# Reading an antibody interface on a Legionellales HIT protein

Our target is a HIT domain-containing protein from Legionellales, a member of the histidine triad family. The site we are looking at spans a long helix near its C-terminus, the end of another helix, and the loops beside them.

Here is the target sequence: MFSIDERILNSSVFVCESRLSTVLVKNDSRFPWLLLVPRVEGVQEITQLSPKQQLVLMEEIDLFSRVLQACCEPDKLNIGALGNIVSQLHIHIVARFKTDIAWPHSVWQPLADSCSYDLQTLEIFIGRIKEQITCLSRPADLLLFPK

And here is our starting binder, an antibody Fv: VH: EVQLVESGGGLVQPGGSLRLSCAASGFSFKLYDMNWVRQAPGKGLEWVGEIRNIVKSYTTHYAESVKGRFTISRDDSKNSLYLQMNSLKTEDTAVYYCARKRFQFLPTGKLALVFDPWGQGTTVTVSS VL: DIVMTQTPLSLSVTPGQPASISCKSSQSLLKIPGLIYFNWVLQKPGQSPQRLIYEDSSHDSGVPDRFSGSGSGTDFTLKISRVEAEDVGVYYCMQLVGLPTFGQGTKLEIK

Backbone model:
């Protein structure tokens, strides 16, 4: 039975379910940050997905990258799959600014303690993400898209 | 480059009509709320009205000074914003700007709601 | 409508000297703690308005470090530590809590 690692769930907020992935916002106000978790049991690496699943994953990375770009107009995106702490396959999509705390270095390094969003601010940000998903996706791209 | 370019300004008599256009490029126009702001000669900035994106059903709002006379519309397939001005008055004489409303992510982790970019403006003169 | 009141309406400053512009809103702009509805906008001579964004002391990319903002709630201040010739123009405060409104503008000139 597929389930998402508690460490992912405890640090992020659900957005939607796309064809392959559960999509979440990482609750770290320092960086606009999406997580894509492919709903495939026991997978830790992209190479363990079937070729068709890999193509769908790439389509989803593209879609949600464009969503994040529209929401934030970042200087760059950083996209990665690490898994050194939480081994379950999850793809990070991070909007980067030349003024962010980690620039020009990666966000996957020891930094000062993360900061949670204020709850109302996070709800507004997720609402904007959902507006961009509505405008940029096709009905077939999504399986579950609450409100 | 993200850009807004207004056109359609000109000289018109009181009681006349004029239609302004704003052409958008360099961004996904359909995703954003759009605004009109005007500036009378030698005066400050005055908000005219807004039109929301398709997710908000293209809802419009207007300043009281133009309500009932001005109509904002958009055509997302043409990346264009419009201002239809009817029953024009001499006090409508101004440079008219279009502006995109968006969030700015700040280094503090806060979000700012801003107008960015602004167009170059188009001049409307209402006189006899 | 939320009224935005700027002071002074005009400044004449010797190059290299500081400048300070105040803006007061008729009601609090604090709605959501992490969301900022207050903006500074600059209109240089012969140009369209452009975003400046200085509510708190954090500096935005692309704005010179000599600009700083402060205040919250109803009282806001824009400071220029050392005025340069390129800073000439009209500075407007604005709010986006309700229907957008602008201050009257502060014209900054060089002596």

Binder residues carry the label VH or VL and are numbered sequentially along each chain; unlabeled residues belong to the target. Every structure here is modeled, and every effect on binding is a computed estimate that no experiment has checked. Each mutant is built on, and compared with, the best design so far, which we will call the template.

## 1. Alanine in place of VH Lys56

We begin in CDR-H2, where VH Lys56 forms a salt bridge with Glu131 on the long helix. With alanine there, predicted binding is reduced. The mutant has no reliable pose, so we can only suspect that the missing charge pair matters.

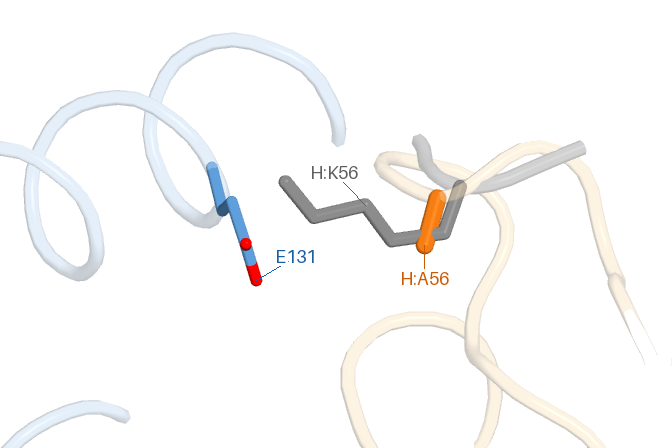
Alanine in place of VH Lys56 near Glu131, overlaid on the template's pose, with the old side chain gray, the new one orange and the target blue. The close-ups each come from a single predicted structure, whose polar contacts are dashed; the discussion ignores those that don't recur across predictions.

## 2. Histidine in place of VH Phe103, methionine in place of VL Ile32

VH Phe103, in CDR-H3, rests against Ile124 and Arg128, while VL Ile32, in CDR-L1, touches Gln120 and Ile124. The double mutant ranks worse. Its placement is uncertain, and we cannot say which replacement is responsible.

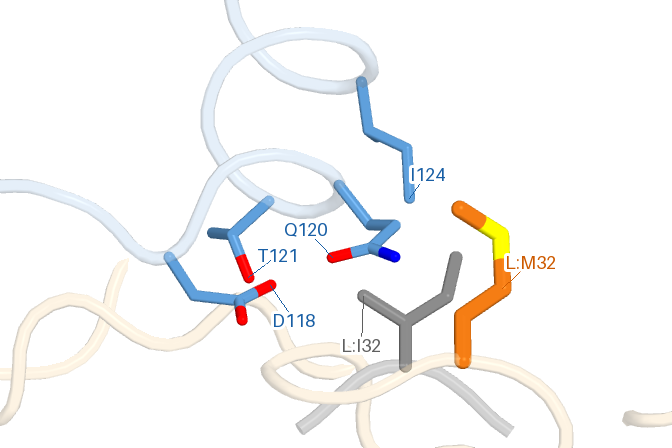
Methionine in place of VL Ile32, with Asp118, Gln120, Thr121 and Ile124.

## 3. Leucine in place of VH Tyr32

This CDR-H1 tyrosine makes a hydrogen bond to the backbone of Ala70. Leucine gives us a poorer predicted binder. Its side chain cannot form hydrogen bonds, which may be the reason, though we have no dependable pose to check.

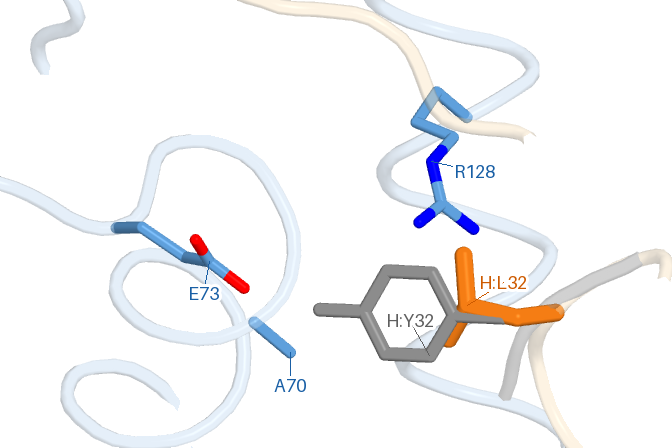
Leucine in place of VH Tyr32, with Ala70, Glu73 and Arg128.

## 4. Tyrosine in place of VH Arg100, leucine in place of VH Phe105

In CDR-H3, VH Arg100 makes a salt bridge with Glu73, and VH Phe105 sits against Phe31, Pro32 and Phe97. Computed binding goes down, and again the pose is unsettled. We have removed both a charge and an aromatic ring, and either could matter. The starting design remains our template.

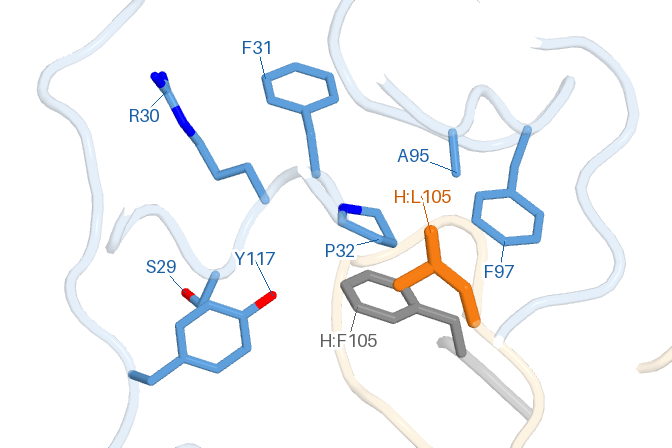
Leucine in place of VH Phe105, overlaid on the template's pose near Phe31, Pro32 and Phe97.

## 5. Phenylalanine in place of VH Leu111

Farther along CDR-H3, VH Leu111 lies on Thr121 and Phe125, a helical turn apart. Phenylalanine is predicted to boost binding greatly, and this mutant becomes the template.

The ring has the same partners, but it probably covers them more fully, and it offers Phe125 an aromatic neighbor. Elsewhere, VH Tyr32 gains a hydrogen bond to Glu73, while VH Lys30 loses its packing against Cys135 and VH Lys56 its salt bridge.

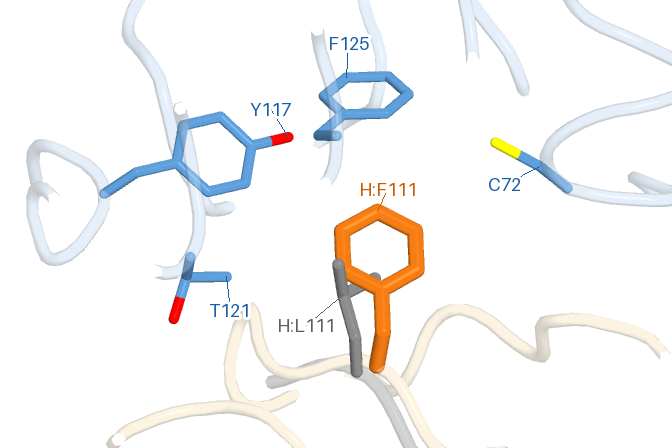
Phenylalanine in place of VH Leu111, with Cys72, Tyr117, Thr121 and Phe125.

## 6. Threonine in place of VH Ser28, asparagine in place of VL Ile32

VH Ser28, in CDR-H1, has no consistent partner, and VL Ile32 now rests on Ile124. Predicted binding is improved, so we carry both replacements forward.

The threonine just grazes Leu136, and the asparagine stays against Ile124. Meanwhile Glu73 loses a salt bridge with VH Arg102, but is also relieved of the nearby negative charge of VH Asp116. These contacts offer no clear explanation, and neither replacement can take the credit alone.

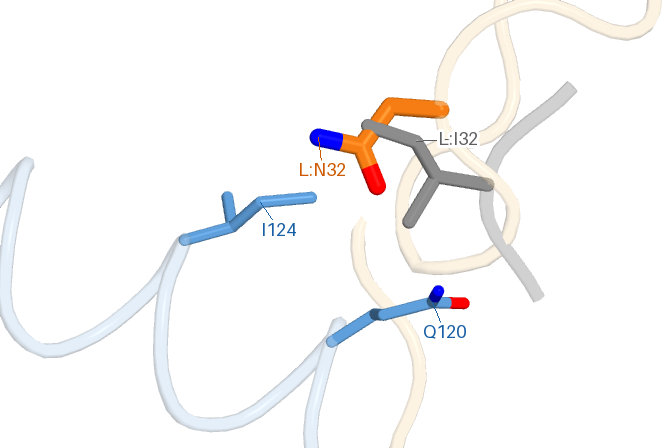
Asparagine in place of VL Ile32, with Gln120 and Ile124.

## 7. Lysine in place of VH Asn53

In CDR-H2, VH Asn53 is hydrogen-bonded to Glu131. With lysine, predicted binding is essentially unchanged, and we keep the asparagine. The lysine does form a salt bridge with Glu131, but it also comes close to the positive Arg128, so attraction and repulsion may cancel.

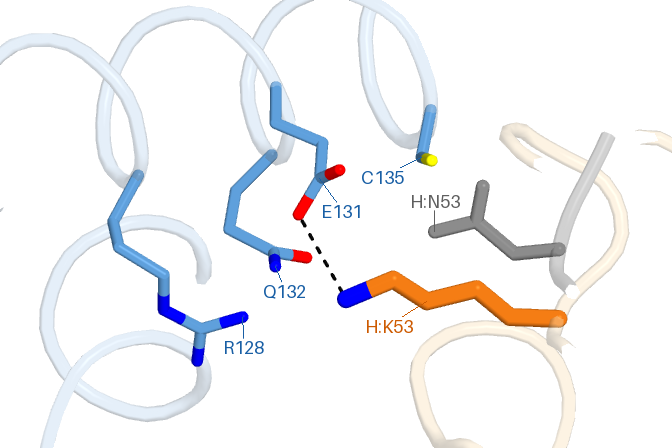
Lysine in place of VH Asn53, with Arg128, Glu131, Gln132 and Cys135.

## 8. Phenylalanine in place of VH Val55

Nearby, VH Val55 sits against Glu131 and Thr134. The phenylalanine mutant ranks far worse.

The ring touches those residues and Cys135, yet hydrogen bonds disappear elsewhere, from VH Lys30 to the Cys135 backbone and from VH Tyr32 to Glu73. Making room for the ring probably disturbs the neighboring CDR-H1.

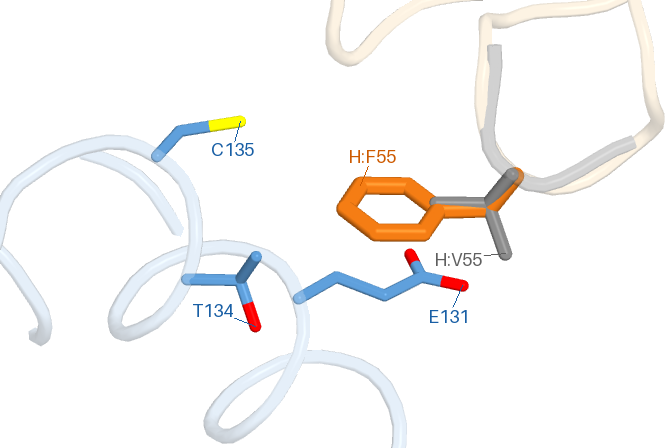
Phenylalanine in place of VH Val55 near Glu131, Thr134 and Cys135, with the template overlaid on the mutant's pose.

## 9. Alanine in place of VH Leu31

Back in CDR-H1, VH Leu31 contacts Gln132, Cys135 and Leu136. Computed binding goes up with alanine, and we have a new template.

The side-chain packing is gone, but the alanine's backbone makes a hydrogen bond to Gln132. VH Lys30 also trades its hydrogen bond to Cys135 for packing. A smaller residue may let the loop settle more comfortably against the helix.

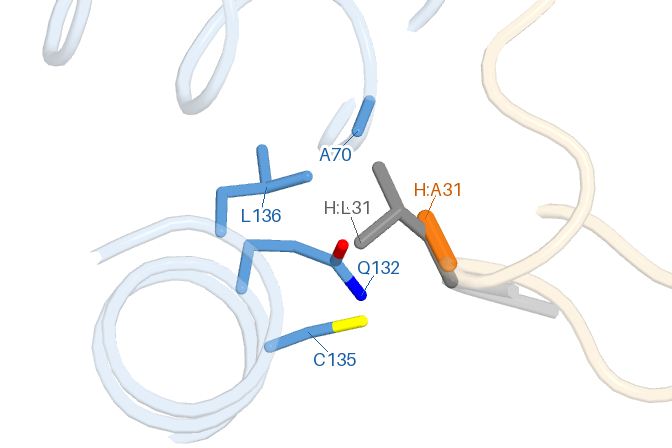
Alanine in place of VH Leu31, with Ala70, Gln132, Cys135 and Leu136.

## 10. Valine in place of VH Ala31

We stay with this alanine and its backbone bond to Gln132. The valine mutant ranks about the same, so the template stands. Valine exchanges that bond for packing against Ala70, Gln132, Cys135 and Leu136, apparently an even trade for a side chain still shorter than leucine.

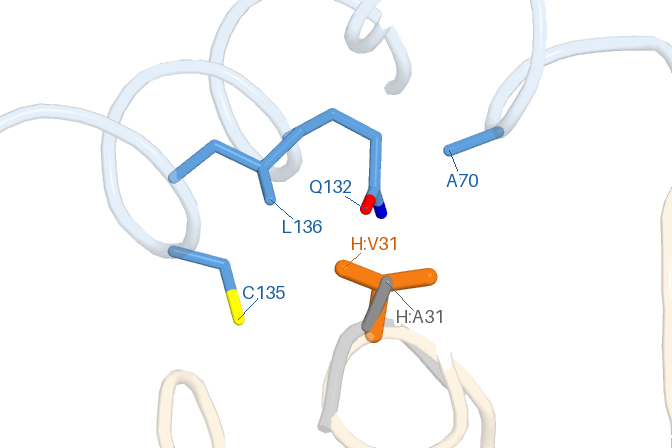
Valine in place of VH Ala31, with Ala70, Gln132, Cys135 and Leu136.

## 11. Lysine in place of VH Phe103, glycine in place of VL Asn32

Both template residues touch Ile124, and the phenylalanine also lies against Arg128. Together, the replacements are predicted to diminish binding sharply.

The lysine puts a positive charge beside Arg128, the glycine only brushes Gln120, and neither covers Ile124. Repulsion and lost packing are both plausible causes, and we cannot separate them.

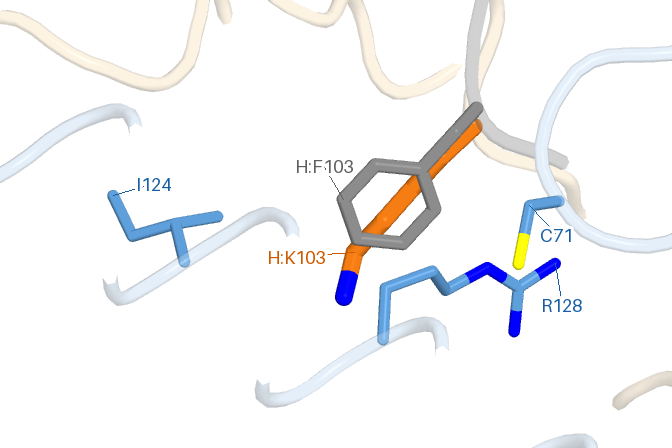
Lysine in place of VH Phe103, with Cys71, Ile124 and Arg128.

## 12. Serine in place of VH Lys30

In the template, this CDR-H1 lysine leans on Cys135. The serine mutant is a poorer predicted binder. Serine hardly reaches Cys135, and VH Val55 loses its own contact there, although other CDR-H1 residues gain some. The lysine's long hydrocarbon stem seems to supply useful packing.

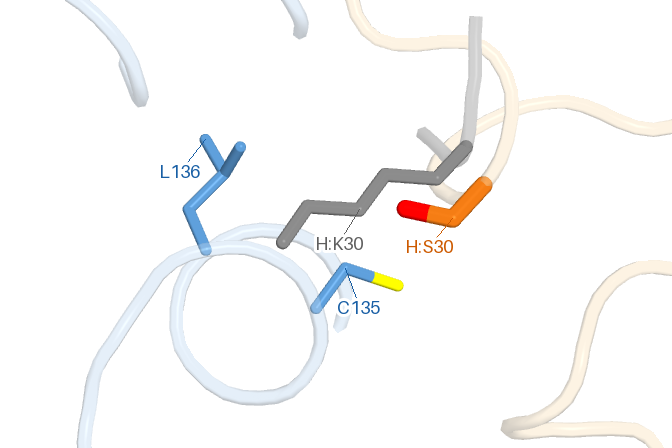
Serine in place of VH Lys30, with Cys135 and Leu136.

## 13. Phenylalanine in place of VH Lys56, tyrosine in place of VH Phe105

In our current template, VH Lys56 again pairs with Glu131, and VH Phe105 nestles among Arg30, Phe31, Pro32, Phe97 and Tyr117. Predicted binding is greatly reduced.

The new phenylalanine touches Glu131 but cannot form a salt bridge. The tyrosine makes hydrogen bonds to the backbone of Ser29 and Arg30, while its packing shrinks to Pro32 and Phe97. The cost could come from either position.

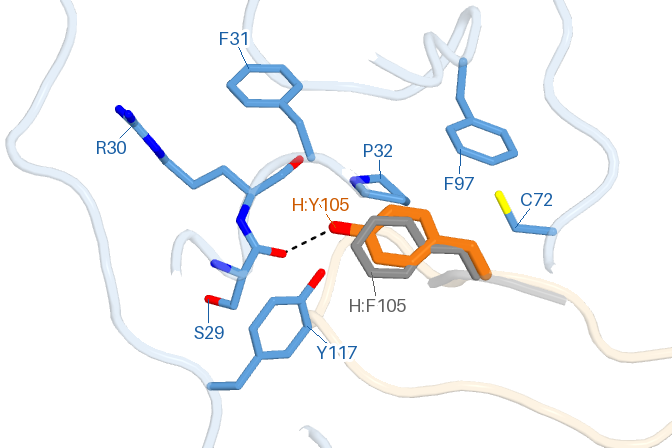
Tyrosine in place of VH Phe105, with Ser29, Arg30, Phe31, Pro32, Phe97 and Tyr117.

## 14. Arginine in place of VH Ala31, histidine in place of VH Phe105

Here we start from the alanine's backbone bond to Gln132 and the phenylalanine's largely nonpolar surroundings. Computed binding goes down steeply.

The arginine keeps that bond and adds contacts, but brings its charge close to Arg66. The histidine bonds to the Ser29 backbone and gives up packing against Arg30, Phe31 and Tyr117. Repulsion, a poorer fit, or both could be responsible.

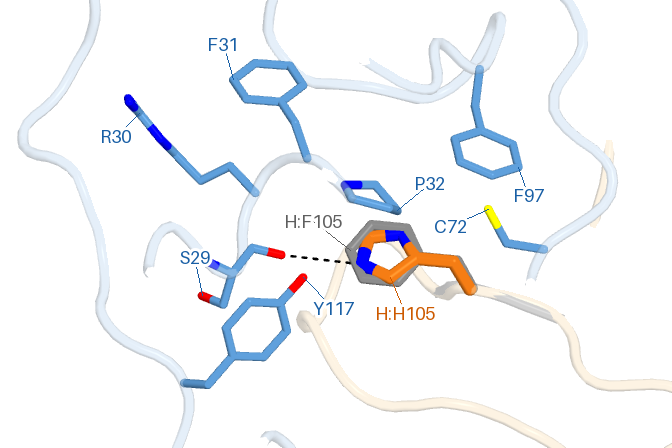
Histidine in place of VH Phe105, with Ser29, Arg30, Phe31, Pro32, Phe97 and Tyr117.

## 15. Glutamate in place of VH Phe105

Now VH Phe105, seated in the patch around Pro32 and Phe97, is replaced on its own. We get a far poorer predicted binder. The antibody adopts a different pose, with the glutamate forming a salt bridge to Lys26. The likely reading is that a carboxylate suits the nonpolar patch badly, and that the ring helps anchor the original pose.

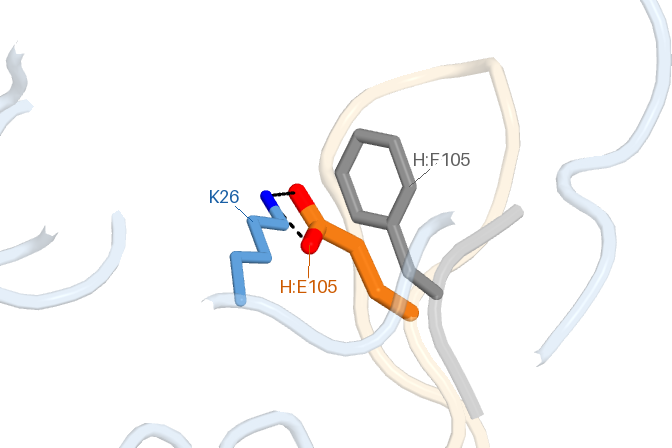
Glutamate in place of VH Phe105 near Lys26, with the template overlaid on the mutant's pose.

## 16. Histidine in place of VH Gly109

This CDR-H3 glycine makes only glancing contact with Ser29, Tyr117 and Thr121. Histidine leaves predicted binding about level, and we keep the glycine. The new side chain bonds to Ser29 and lies against it and Arg30, but VH Phe105 loses touch with Phe31, perhaps offsetting the gain.

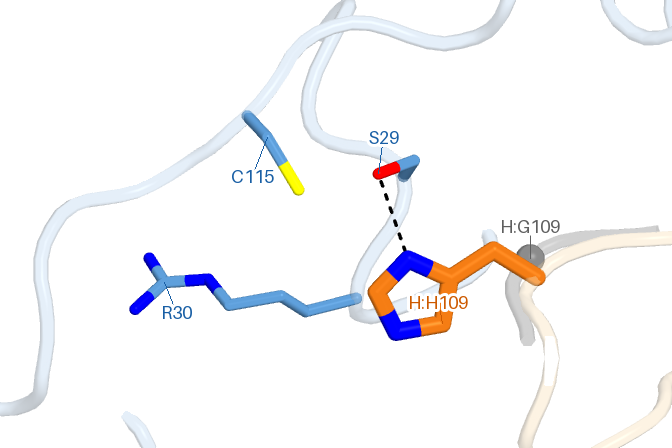
Histidine in place of VH Gly109, with Ser29, Arg30 and Cys115.

## What this target wants from a binder

Our best design is mutant 9, a far better predicted binder than the start, with a confidently modeled interface. It carries threonine in place of VH Ser28, alanine in place of VH Leu31, phenylalanine in place of VH Leu111 and asparagine in place of VL Ile32.

Here is its sequence: VH: EVQLVESGGGLVQPGGSLRLSCAASGFTFKAYDMNWVRQAPGKGLEWVGEIRNIVKSYTTHYAESVKGRFTISRDDSKNSLYLQMNSLKTEDTAVYYCARKRFQFLPTGKFALVFDPWGQGTTVTVSS VL: DIVMTQTPLSLSVTPGQPASISCKSSQSLLKNPGLIYFNWVLQKPGQSPQRLIYEDSSHDSGVPDRFSGSGSGTDFTLKISRVEAEDVGVYYCMQLVGLPTFGQGTKLEIK

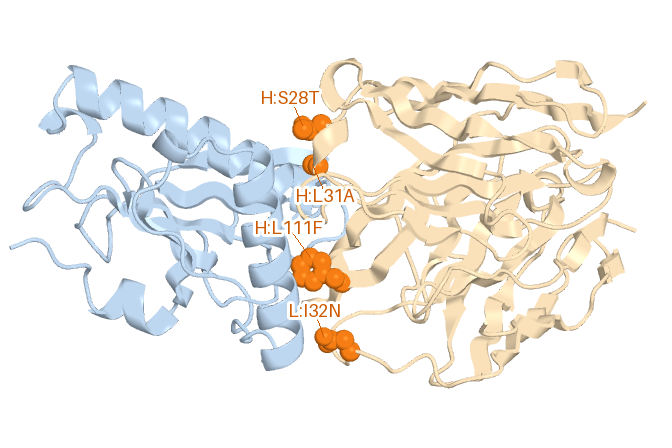
The whole final complex, with the target pale blue, the binder pale orange and the side chains that differ from the start as orange spheres.

The predictions favor an aromatic CDR-H3: VH Phe111 on Thr121 and Phe125, VH Phe105 in the patch around Pro32 and Phe97, and VH Phe103 on Ile124 and Arg128. Around that core, they favor polar partners for the target's glutamates: VH Tyr32 and VH Arg100 for Glu73, and VH Lys56 with asparagine or lysine at VH 53 for Glu131. Remember, though, that VH Phe103 and VH Arg100 are replaced only in double mutants, and that VH Thr28 and VL Asn32 are supported only as a pair.

Near Cys135, the modeled preference is for lysine's reach at VH 30, alanine or valine at VH 31, and a compact valine at VH 55. The predictions argue against a bulky ring at VH 55, a negative charge at VH 105 and, more tentatively, polar rings there or positive charges beside the target's arginines. Above all, they favor judging any new contact by what the rest of the interface gives up to make it.